The site studied here, on the putative uncharacterized protein F40H6.5 of Caenorhabditis elegans, poses a mixed chemical problem. It consists largely of loops, where aromatic rings and a methionine lie among amides, charged groups and exposed backbone. A binder has to cover the nonpolar surface while supplying hydrogen bonds to the polar groups it removes from water.

Target sequence: RMVNFANVMEVGDNITITGHIWQNASESTFNLYVGMDPKYLQSYISIHINMRWATDGIVYNYFWGMWNYQFESYSTRPFSRGLPYVLSVVRGINYYDVYGNGQFIKKFGIIGSVALHQVGAMYGYQQWNIDTVKMN

Starting antibody Fv: VH: QVQLVQSGAEVKKPGASVKVSCKASGYTFTSSYAMAWVRQAPGQGLEWMGIINPHGGSTNYAQKFQGRVTMTRDTSTSTVYMELSSLRSEDTAVYYCARGPVDSSRDEGANWFDPWGQGTLVTVSS VL: EIVLTQSPDFQSVTPKEKVTITCQASQSIRSYLLWYQQKPDQSPKLLIKYASQSFSGVPSRFSGSGSGTDFTLTINSLEAEDAATYYCQQYYSTYPLTFGGGTKVEIK

All structures are predicted, and the effect of each change is inferred from computation rather than measured. Binder residues are marked HC (heavy chain) or LC (light chain), and unmarked residues belong to the target. Numbering runs sequentially along each chain. Each round modifies the parent, the best design so far.

## Round 1: LC S93Q

LC S93, in CDR-L3, lies against target Q70 and hydrogen-bonds to it. With glutamine here, predicted binding is greatly weakened relative to the parent, which is retained. The variant cannot be placed reliably on the target. A longer side chain may not fit where serine makes its short-range bond.

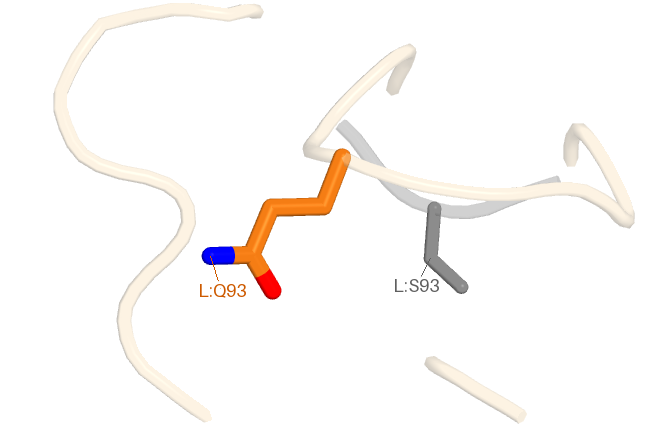
LC S93Q is overlaid with the old side chain in gray and the new in orange; target residues, blue in close-ups, are too distant to appear. Here and below, any dashes link polar atoms that lie close in one sampled model; only those that persist from model to model count as bonds in the text.

## Round 2: LC-adjacent loop CDR-H3, HC D107Y

HC D107 only grazes target R52. With tyrosine in its place, interaction is predicted to be favored, and the variant becomes the parent. The ring lies against H48, N61, W67, Y69 and E72, the hydroxyl hydrogen-bonds to N61 and E72, and the backbone bonds to Y69. Filling this partly aromatic, partly polar patch apparently outweighs the hydrogen bonds lost at HC S58, HC T59 and HC A110.

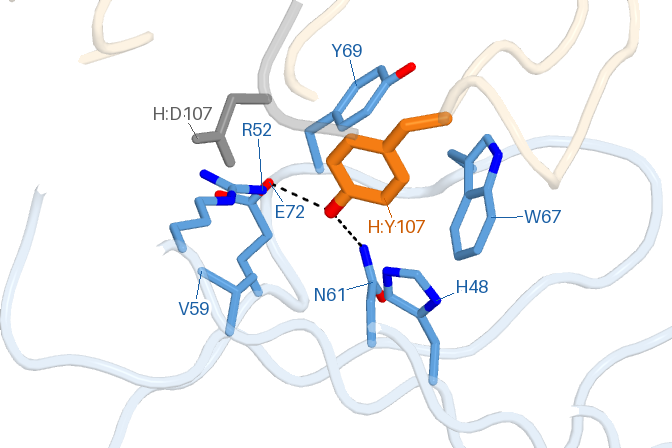
HC D107Y is shown with target H48, R52, N61, W67, Y69 and E72.

## Round 3: HC V102H, HC E108W, LC Y92W

HC V102, which rests on target F63, becomes histidine. Tryptophans replace HC E108, which skims F63, W67 and Y69, and LC Y92, which holds Y69 and Q70 through packing and backbone hydrogen bonds. This binder is predicted to underperform the parent by a wide margin and is dropped. No dependable pose emerges, and no single change can be blamed.

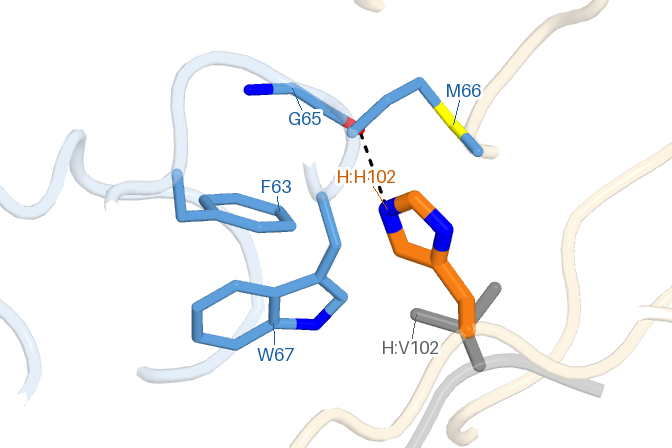
HC V102H is shown with target F63, G65, M66 and W67.

## Round 4: HC V102L, HC Y107H, HC G109F

These changes replace HC V102 on target F63, HC Y107 in the patch around N61 and E72, and HC G109, which brushes F63, G65, M66, W67 and Y69. In the modelled complex, the variant binds far less favorably, so the parent stands. Its contacts are uncertain. Histidine may fall short of the tyrosine's polar partners, or phenylalanine may crowd a turn suited to glycine, but neither effect is isolated.

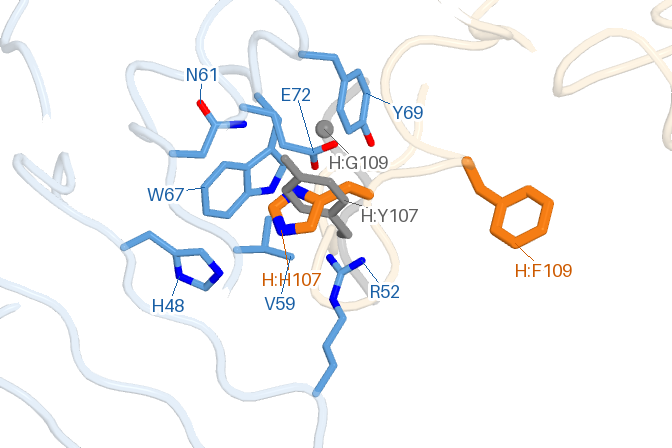
HC Y107H and HC G109F appear with target H48, N61, W67, Y69 and E72.

## Round 5: HC V102F, HC D103F, LC S93Y

Aromatic rings replace HC V102 beside target F63, HC D103 beside L41, and LC S93, which hydrogen-bonds to Q70. Predicted binding is much weaker than the parent's, and the changes are discarded. There is no trustworthy pose to interpret. Enlarging LC S93 is a plausible contributor, given round 1.

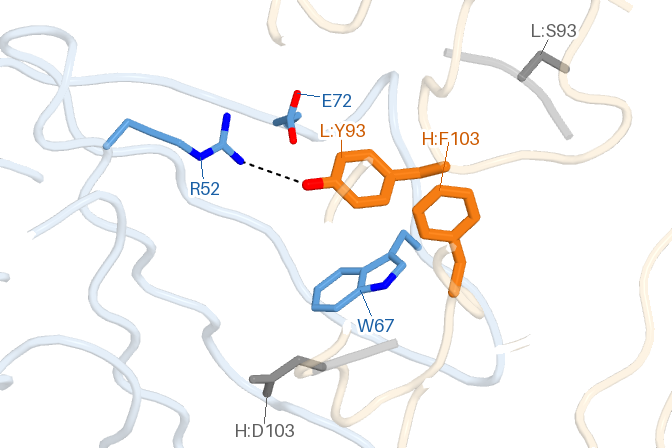
LC S93Y and HC D103F appear with target R52, W67 and E72.

## Round 6: HC I51L, HC H55Y, HC V102Y

Leucine replaces HC I51, which touches target M66, while tyrosines replace HC H55 at Q42 and HC V102 at F63. Interaction is expected to be favored, and all three changes pass into the parent. HC L51 stays on M66, and HC Y55 spans K39 and Q42. HC Y102 covers Q42, F63 and G65 and hydrogen-bonds to the Q42 backbone, although HC D103 leaves L41. Broader coverage by the tyrosines may explain the gain, but the credit belongs to the set.

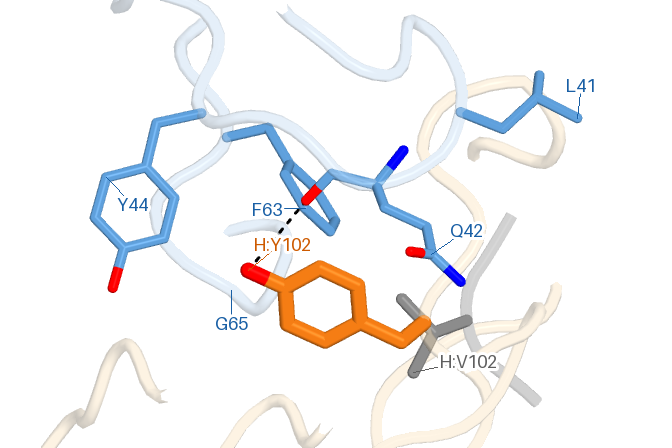
HC V102Y is shown with target L41, Q42, Y44, F63 and G65.

## Round 7: HC E108N

HC E108 has only glancing contact with target Y69. The binder bearing asparagine here is predicted to fall far below the parent and is set aside. It adopts no reliable pose, and the glutamate's sparse contacts do not explain so large a loss.

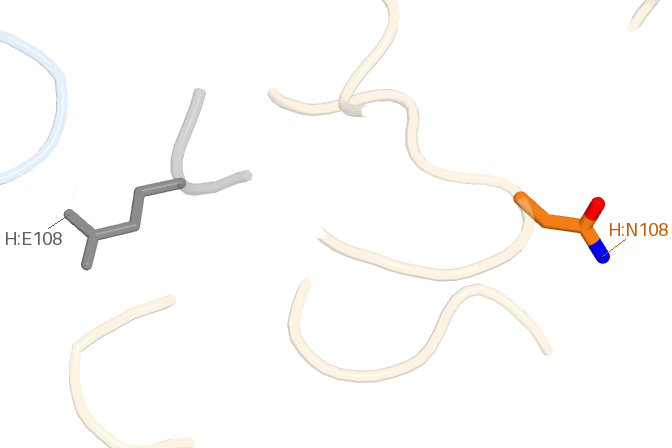
HC E108N is overlaid, with no target residue near enough to draw.

## Round 8: HC L51E, HC Y55H, HC Y102V

Glutamate replaces HC L51 on target M66. HC Y55, on K39 and Q42, and HC Y102, on Q42, F63 and G65, revert to their starting residues. The variant is modelled to bind far less favorably, and the parent is kept. HC E51 scarcely reaches G65 and M66, and HC V102 lacks the bond to the Q42 backbone, while HC H55 still meets K39 and Q42. A carboxylate probably suits methionine poorly, though the reversions may share the cost.

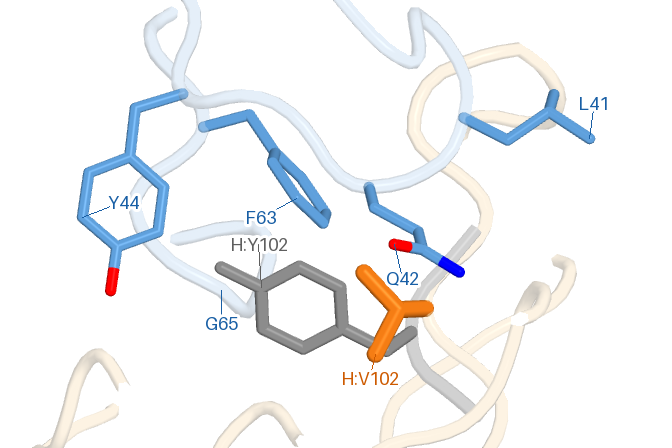
HC Y102V is shown with target L41, Q42, Y44, F63 and G65.

## Round 9: HC A110D

HC A110 sits just within reach of target W67 and Y69. With aspartate here, predicted binding is essentially unchanged, and the parent stays. The new side chain only brushes Y69, so its charge seems to matter little. Elsewhere, HC Y55 gains a hydrogen bond to K39 and LC R30 loses one to Y74.

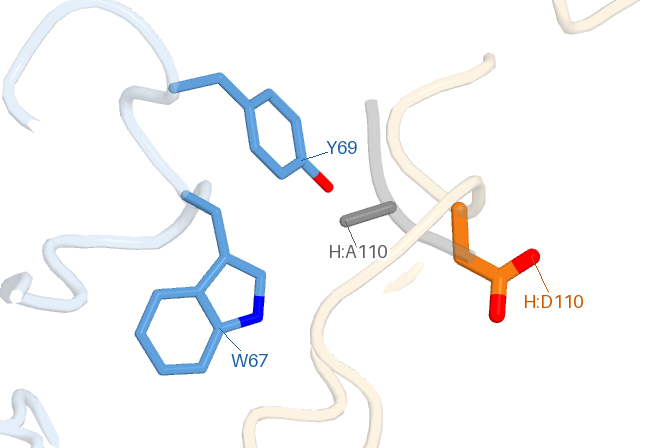
HC A110D is shown with target W67 and Y69.

## Round 10: HC A110W

The same alanine, at the edge of target W67 and Y69, becomes tryptophan. Interaction is predicted to be largely unaffected, and the change is not kept. The indole finds no stable contact with the target, suggesting that bulk alone is tolerated here but adds nothing.

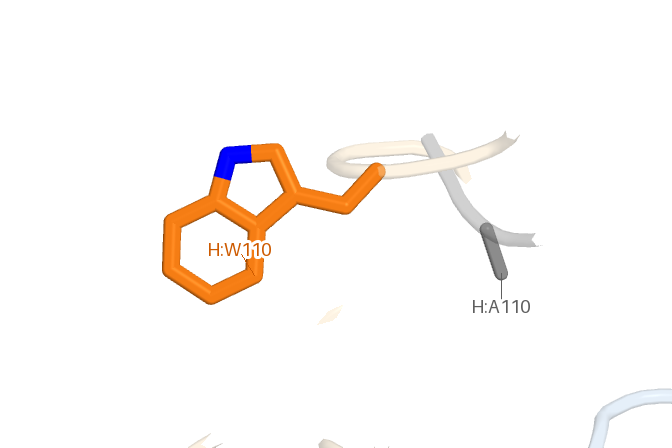
HC A110W is overlaid, with no target residue near enough to draw.

## Round 11: HC A110T

Threonine now replaces HC A110 and its faint contacts with target W67 and Y69. This binder is predicted to outperform the parent and succeeds it. HC T110 presses against W67 and hydrogen-bonds to Y69, while HC N53 gains a bond to Q42 and HC N60 meets M66. A compact side chain with both methyl and hydroxyl groups appears to match these aromatics as aspartate and tryptophan do not.

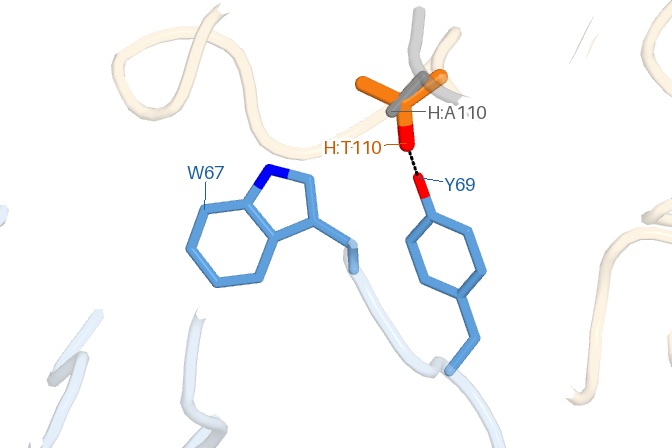
HC A110T is shown with target W67 and Y69.

## Round 12: HC L51F

HC L51, resting on target M66, becomes phenylalanine. In the modelled complex, the variant probably binds less favorably, so leucine stays. The ring reaches both G65 and M66, but HC N60 loses contact with M66 and LC T94 loses its hydrogen bond to N68. The extra volume may displace neighbors around the methionine.

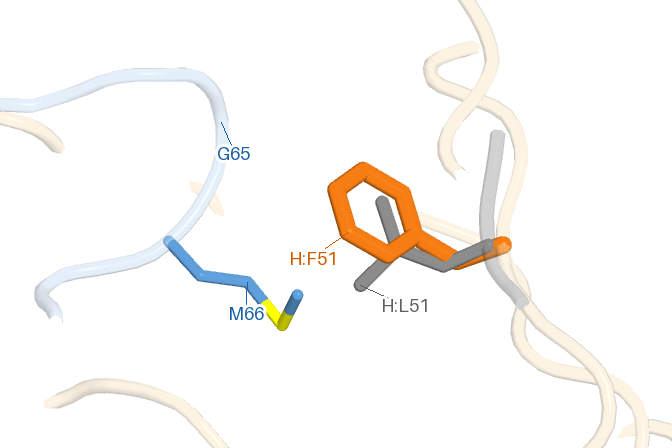
HC L51F is shown with target G65 and M66.

## Round 13: HC S104I

HC S104 hydrogen-bonds to the backbone of target Y40 and L41 and touches I45 and F63. With isoleucine, predicted binding is about level with the parent, which is retained. HC I104 gives up those bonds and nestles among Y33, L41, Q42, I45 and F63, while HC Y55 shifts from K39 and Q42 to Y40. Added packing seems to offset the lost polar contacts.

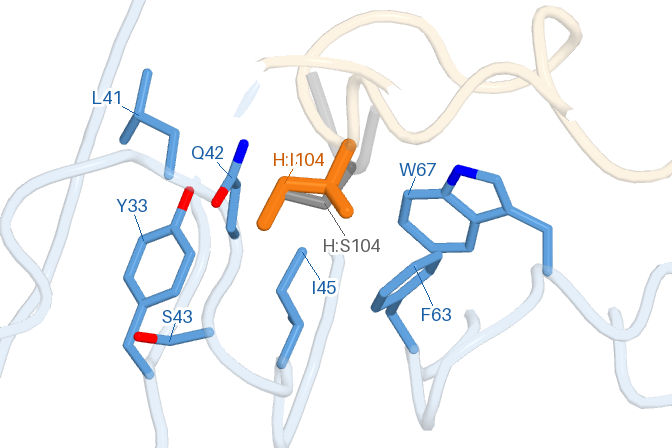
HC S104I is shown with target Y33, L41, Q42, I45 and F63.

## Round 14: LC Y92T

LC Y92 lies against target Y69 and Q70 and pairs with both through backbone hydrogen bonds. With threonine here, interaction is predicted to be strongly disfavored, and the change is rejected. The backbone bonds survive, but the packing disappears. Y69 also loses its hydrogen bond to HC T110 and its contact with LC Y91, suggesting that the LC Y92 ring helps hold it in place.

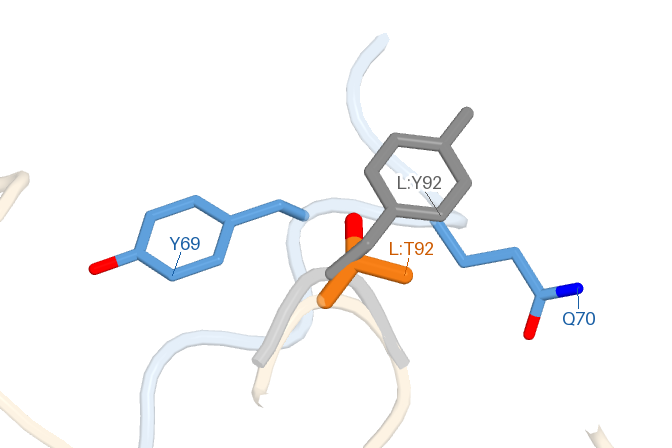
LC Y92T is shown with target Y69 and Q70.

## Best design and site preferences

The best design is that of round 11, carrying HC I51L, HC H55Y, HC V102Y, HC D107Y and HC A110T. Its predicted binding is far better than that of the starting design, and its interface is modelled with moderate confidence.

Final sequence: VH: QVQLVQSGAEVKKPGASVKVSCKASGYTFTSSYAMAWVRQAPGQGLEWMGLINPYGGSTNYAQKFQGRVTMTRDTSTSTVYMELSSLRSEDTAVYYCARGPYDSSRYEGTNWFDPWGQGTLVTVSS VL: EIVLTQSPDFQSVTPKEKVTITCQASQSIRSYLLWYQQKPDQSPKLLIKYASQSFSGVPSRFSGSGSGTDFTLTINSLEAEDAATYYCQQYYSTYPLTFGGGTKVEIK

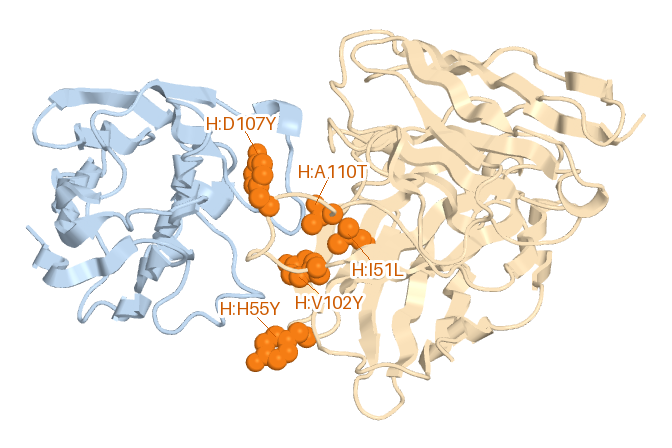
The final complex shows the target in pale blue and the binder in pale orange, with side chains that differ from the start as orange spheres.

The predictions favor a binder that surrounds target W67 and Y69 with side chains able both to pack and to hydrogen-bond. They prefer tyrosine at HC 107, reaching N61 and E72, a compact threonine at HC 110, and the ring of LC Y92 over Y69 and Q70. HC Y55 and HC Y102 near Q42 are favored as a set with HC L51, an aliphatic partner for M66. LC R30 supplies a salt bridge to E72, though it is never varied, and HC 104 accepts either serine's hydrogen bonds or isoleucine's packing.

The predictions argue against lengthening LC S93, removing the ring at LC 92, or exchanging HC E108 for asparagine. More tentatively, they disfavor a negative charge or aromatic bulk at HC 51.